# Side-chain replacements in a minibinder against RNA pyrophosphohydrolase

The target is RNA pyrophosphohydrolase from a Rhodospirillaceae bacterium.

Target sequence: MVTDLYRSGVGIMLLNTERRILMGKRIGVESRAWQMPQGGIDECEDPQSAAVRELLEEVGTDKIEILGVSKSWLRYDLPGNMAATSWNGKYKGQRQKWFAMMFTGLDSDINLYTSEHPEFEEWAWMEPEKCLQEIIDFKKLLYRSVFKEFAKFLSS

Starting minibinder: SELNAMIARLERRKAELIRELKAMGDREGDPLYYFLQAELVVIMGVLADLYRERAERRARGEDQ

Every structure and every effect on binding described here comes from computation, not from measurement.

## 1. Q37R

The replacement Q37R is predicted to weaken binding. In the starting design, which serves as the parent, Q37 lies on helix 2, rests against target S31 and hydrogen-bonds to its backbone. The mutant cannot be placed reliably on the target. Arginine may be too long for this spot, and it brings positive charge near target R32.

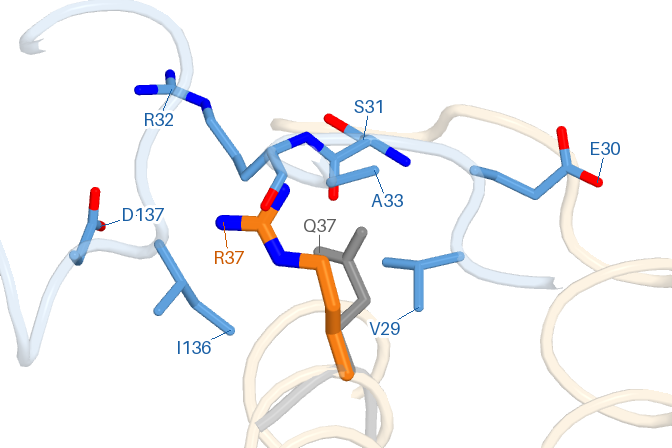
Q37R overlaid on the parent's pose near target S31, R32 and I136, with the old side chain gray, the new one orange and target residues blue. Only one of the repeated predictions is pictured each time, with dashes for its possible hydrogen bonds; some don't hold up in repeat predictions, and the text doesn't count them.

## 2. Y51E+R52E

With Y51E+R52E, both on helix 2, predicted affinity decreases. The parent's Y51 lies against target H117, while its R52 forms salt bridges with target D42 and E57. The mutant's binding geometry is uncertain. Losing an aromatic ring and facing acidic residues with another acid are both plausible costs, but their shares cannot be separated.

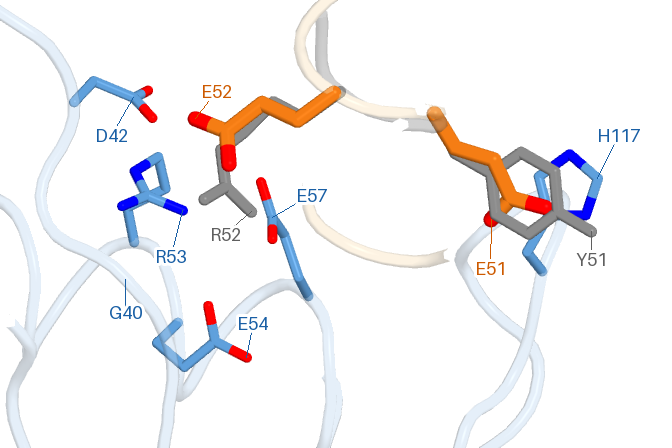
Y51E+R52E superimposed on the parent's pose, with target D42, E54, E57 and H117.

## 3. A38F

A38F leaves predicted binding about the same, and the parent is kept. Alanine on helix 2 meets target M82 and F138, and phenylalanine extends this nonpolar contact to target Y76, L78 and P79. Elsewhere, polar contacts form with target S31 and R32, but binder Q37 loses its hydrogen bond and binder V42 leaves target L78. The gains and losses may cancel.

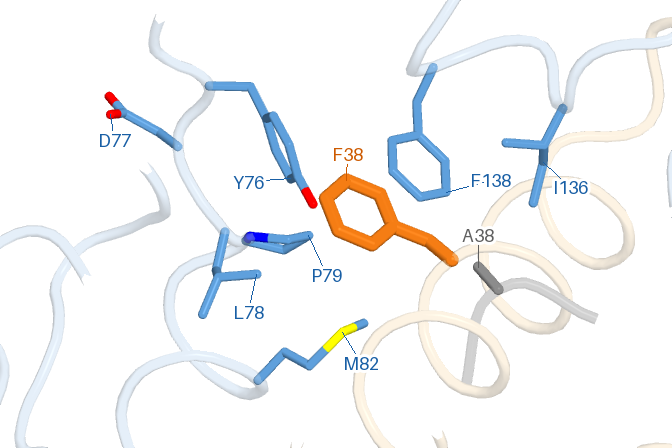
A38F among target Y76, L78, P79, M82 and F138.

## 4. R52K

The R52K mutant is less likely to bind, by the model. Binder R52 pairs with target D42 and E57 despite the nearby positive charges of target R7 and R53. No dependable arrangement emerges for the mutant. Since lysine keeps the charge, arginine's reach or its broad, hydrogen-bonding guanidinium group may be what matters.

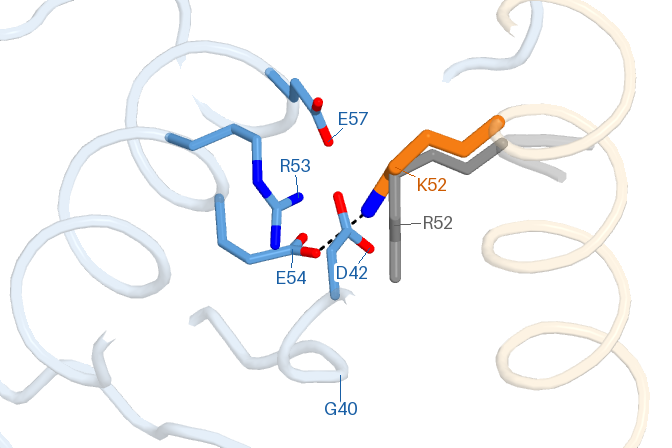
R52K beside target D42, R53, E54 and E57.

## 5. I18D+A38W

Together, I18D+A38W are expected to hurt binding. In the parent, I18 on helix 1 only grazes target G28, and A38 sits against target M82 and F138. The mutant's contacts cannot be assigned with confidence. Tryptophan could crowd that patch, or aspartate could disturb the binder's own helical packing; neither is tested alone.

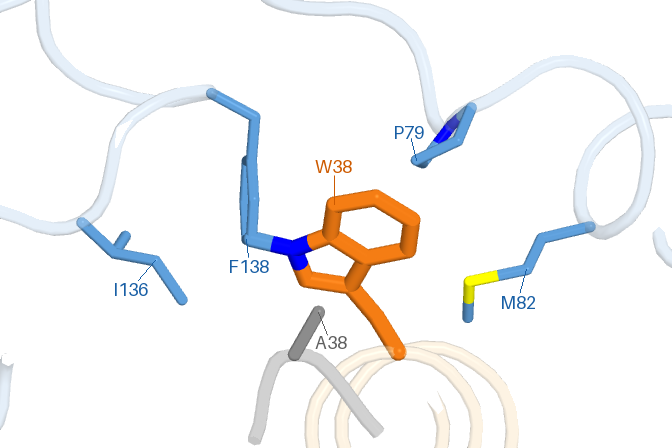
The A38W replacement, with target P79, M82, I136 and F138.

## 6. A38K

The modelled interface deteriorates with A38K. Alanine offers a methyl group to target M82 and F138, whereas lysine would bring a charge to these nonpolar side chains. The cost of stripping water from that charge is a likely explanation, although the mutant yields no trustworthy pose to confirm it.

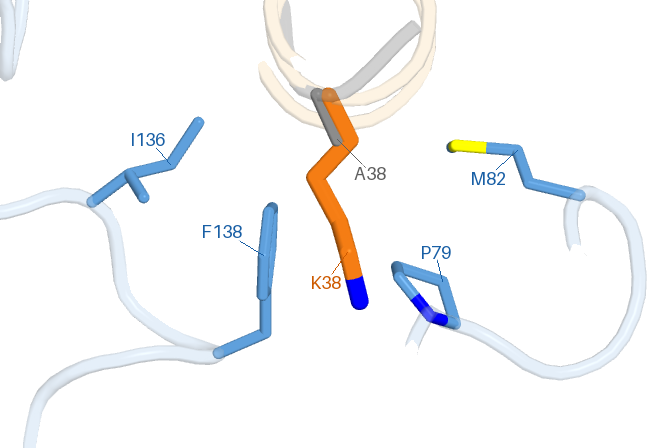
A38K laid onto the parent's pose, near target P79, M82 and F138.

## 7. M44Q

M44Q is predicted to strengthen binding, and this mutant becomes the parent. Methionine on helix 2 leans against target R26; glutamine only brushes target R26, I27 and E119. A polar amide may suit these partly charged surroundings better. Binder D26 and Y33 also gain contact with target S31, and binder V42 with target S86, while binder R52 loses its salt bridge to target E57, so the benefit need not be local.

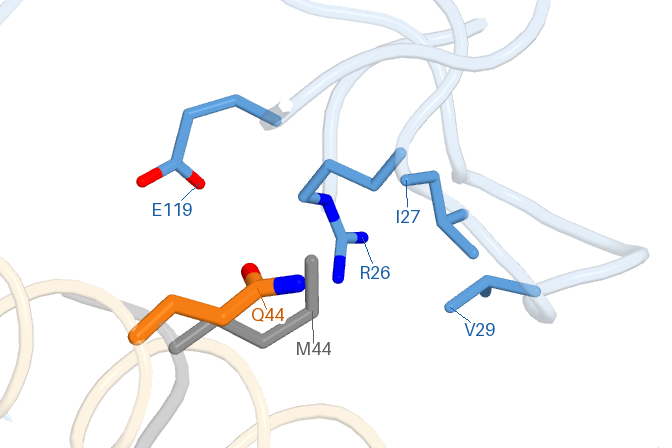
M44Q near target R26, I27, V29 and E119.

## 8. V41A

Predicted affinity decreases when V41A is made in the new parent. Valine, midway along helix 2, fits against target R26 and F138, which alanine scarcely reaches. Binder Q37 picks up contacts with target R26, R32 and I136, but these apparently do not make up for the lost packing and for a lost hydrogen bond between binder D26 and target S31.

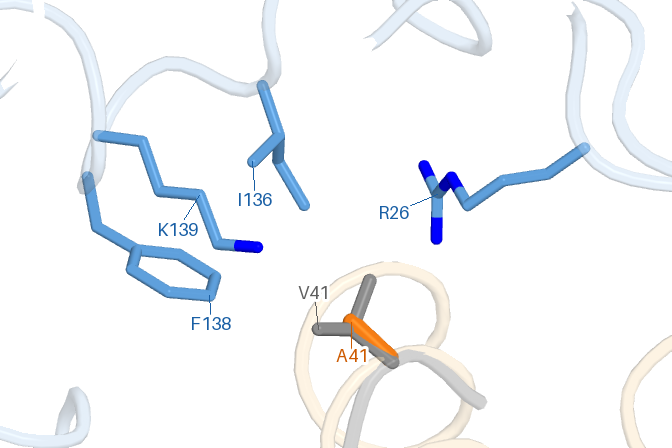
V41A facing target R26, I136, F138 and K139.

## 9. V42I+R52K

The double mutant V42I+R52K is, by the model, less likely to bind. At position 42 on helix 2, isoleucine keeps valine's contacts with target L78 and M82 but trades target S86 for P79. Lysine retains the salt bridges that this parent's R52 makes with target D42 and E54, though it sits less snugly against D42. R52K was unfavorable alone in the starting design, so V42I need not be responsible.

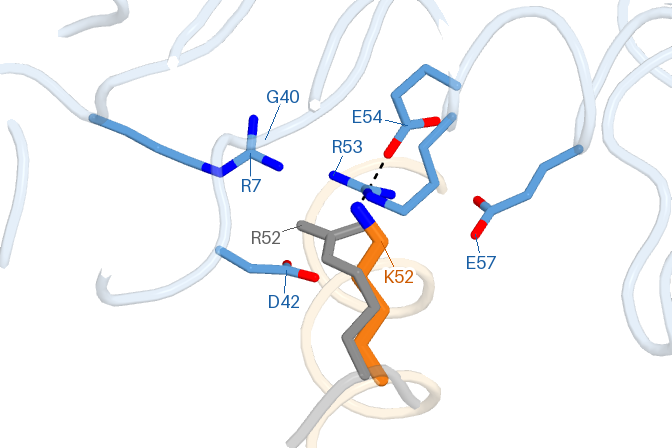
The R52K replacement among target R7, D42, R53 and E54.

## 10. Q37W

Q37W is predicted to weaken binding greatly. The parent's glutamine touches target V29 and hydrogen-bonds to the backbone of target S31. With tryptophan, the binder finds no well-defined placement. A rigid, bulky indole probably fits poorly against this target loop, and it cannot reproduce the hydrogen bonding of an amide.

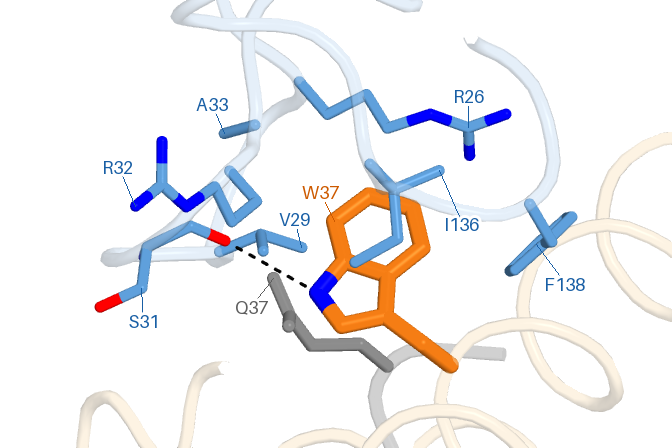
Q37W beside target R26, V29, S31, R32 and I136.

## 11. A38S

With A38S, predicted affinity is essentially unchanged, so alanine stays. Serine meets the same target residues, M82 and F138, and its hydroxyl gains no evident partner. Together with the phenylalanine result, this suggests that binder position 38 accepts uncharged side chains of quite different sizes without profiting from them.

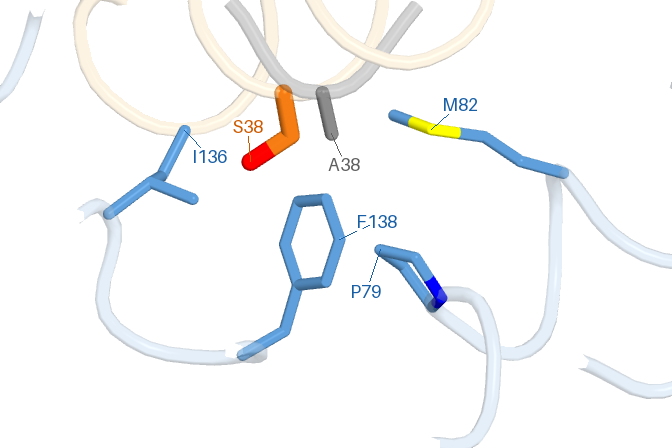
A38S against target P79, M82, I136 and F138.

## 12. D26E

D26E is expected neither to help nor to hurt, and it is not carried forward. Aspartate in the binder's loop hydrogen-bonds to target S31, whereas the longer glutamate only skims target E30 and S31. Other contacts shift in both directions. The hydrogen bond seems to contribute little, as is common where water can compete.

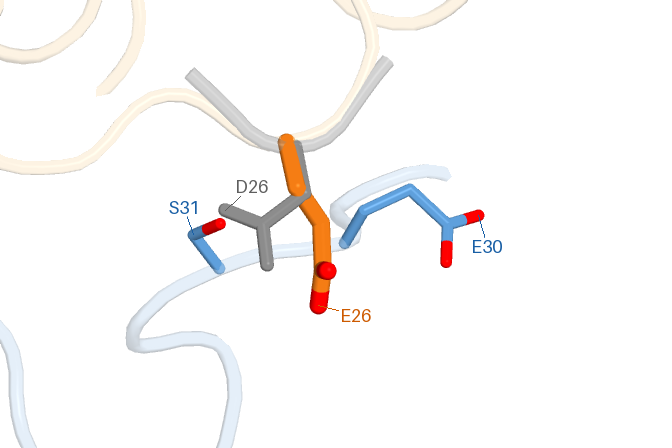
D26E next to target E30 and S31.

## 13. R52K

Made alone in the parent carrying M44Q, R52K is predicted to weaken binding. Like arginine, lysine lies against target D42 and forms salt bridges with target D42 and E54. Farther away, binder F35 loses touch with target N81. The local contacts do not readily explain the result, but the preference for arginine now holds in two backgrounds, suggesting that charge alone is not enough.

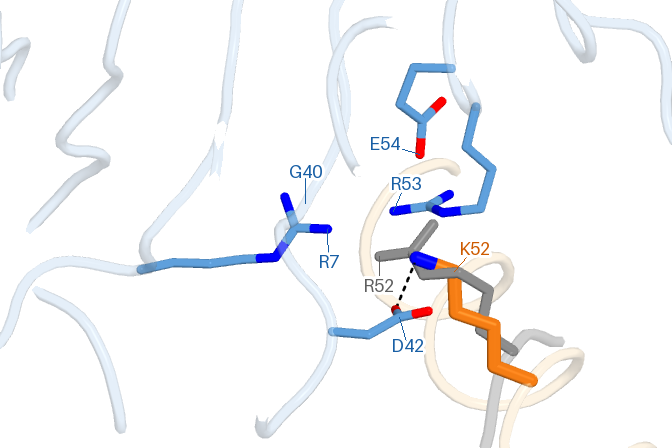
R52K with target R7, G40, D42, R53 and E54.

## 14. V42L

With V42L, the modelled interface deteriorates. Leucine keeps valine's contacts with target L78 and M82 but reaches target W87 instead of S86. Binder D49 meanwhile loses both its hydrogen bond and its packing with that tryptophan. The longer side chain may disrupt this neighboring interaction, a loss that a new hydrogen bond from the backbone of binder G45 to target R7 apparently does not repay.

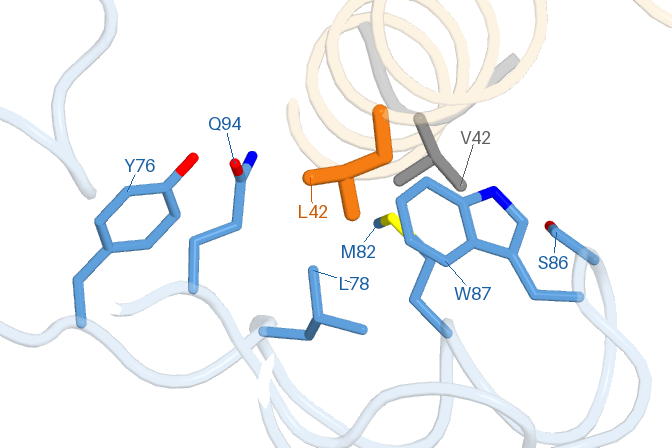
V42L among target L78, M82, S86 and W87.

## 15. Q37R+V41I

The pair Q37R+V41I is expected to hurt binding. Arginine still touches target V29 and hydrogen-bonds to target S31, but its charge sits close to target R32. Isoleucine stays against target R26, adds a backbone hydrogen bond to it, and exchanges target F138 for I136. Charge repulsion would agree with the earlier result for Q37R alone; the separate effect of V41I is unknown.

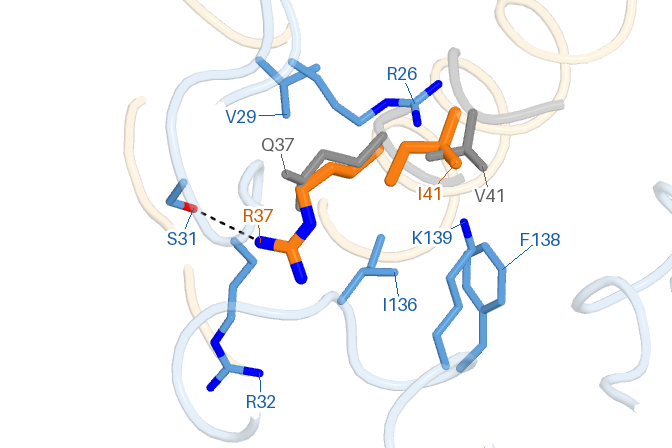
Q37R+V41I near target R26, S31, R32, I136 and F138.

## 16. L21F+K22I

Predicted affinity decreases sharply with L21F+K22I. Both positions lie on helix 1, where the parent's L21 lightly touches target G28 and V29 and its K22 just reaches target G28. Such slight contacts do not explain so large an effect, and the mutant's placement is unresolved. The new side chains might disturb the binder's fold or its approach to the target loop.

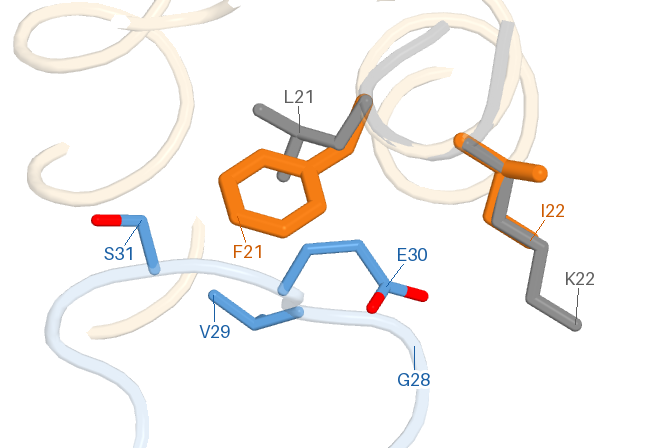
L21F+K22I overlaid on the parent's pose, beside target G28, V29, E30 and S31.

## 17. K14R+Y51W

Predicted affinity increases sharply with K14R+Y51W, and both replacements pass into the parent. On helix 1, K14 has no steady target contact, while arginine just reaches target I27 and P118. Tryptophan, like tyrosine, lies against target H117, and its larger ring system may cover the histidine better. Binder Q37 also gains a hydrogen bond to target R26 and packing with target R26 and I136. Neither replacement can be credited separately.

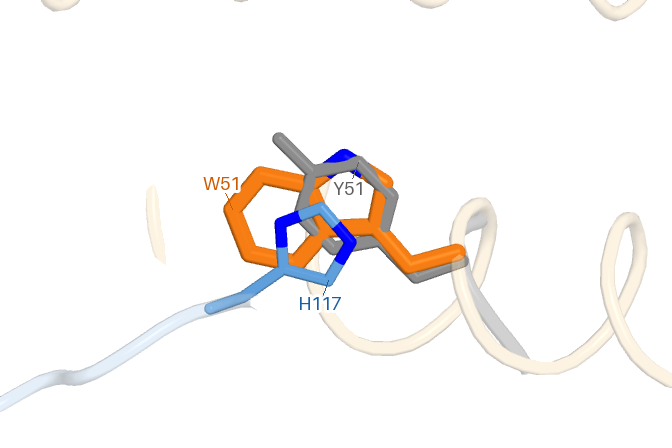
The Y51W replacement beside target H117.

## 18. Q37N

The modelled interface improves with Q37N, which is retained. Asparagine keeps glutamine's hydrogen bonds to target R26 and the target S31 backbone, along with its contact with target I136. It gives up packing against target R26 and V29 but adds a hydrogen bond to the backbone of target R32. Shorter by a methylene group, it appears to position its amide better for the loop's main chain.

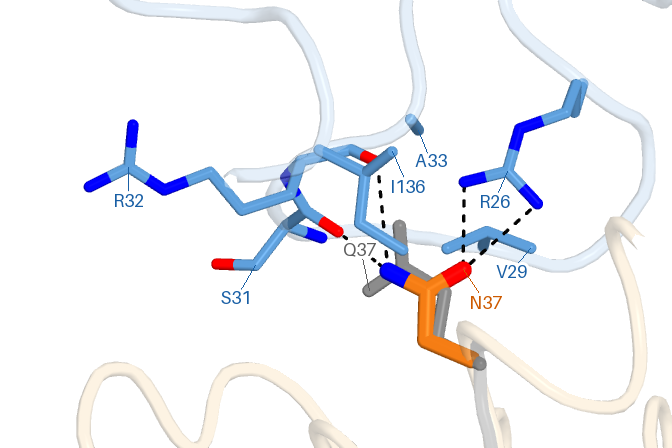
Q37N among target R26, V29, S31, R32 and I136.

## The final design and what the target favors

The best design overall carries K14R+Q37N+M44Q+Y51W. Its interface is modelled with confidence, and it is predicted to bind far better than the starting design.

Final sequence: SELNAMIARLERRRAELIRELKAMGDREGDPLYYFLNAELVVIQGVLADLWRERAERRARGEDQ

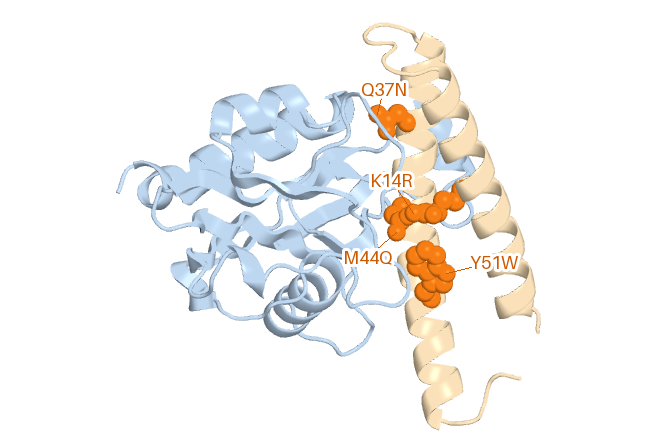
The final complex, with the target pale blue, the binder pale orange and the side chains that differ from the start as orange spheres.

The predictions favor a binder whose helix 2 carries most of the interface. Position 37 does best with a short, neutral amide that bonds to target R26 and the backbone of target S31 and R32. Valine suits position 41, against target R26 and F138, and position 42, against target M82 and S86, where it seems to leave binder D49 free to engage target W87. Glutamine is preferred to methionine at 44, and arginine to lysine at 52, opposite target D42 and E54. Tryptophan at 51, against target H117, is favored together with arginine at 14.

The predictions disfavor arginine or tryptophan at binder position 37, lysine at the fairly tolerant position 38, alanine at 41 and leucine at 42. The combinations Y51E+R52E, I18D+A38W and especially L21F+K22I are also expected to hurt. On this surface, matching side-chain length and polarity to the site appears to matter more than simply adding contacts.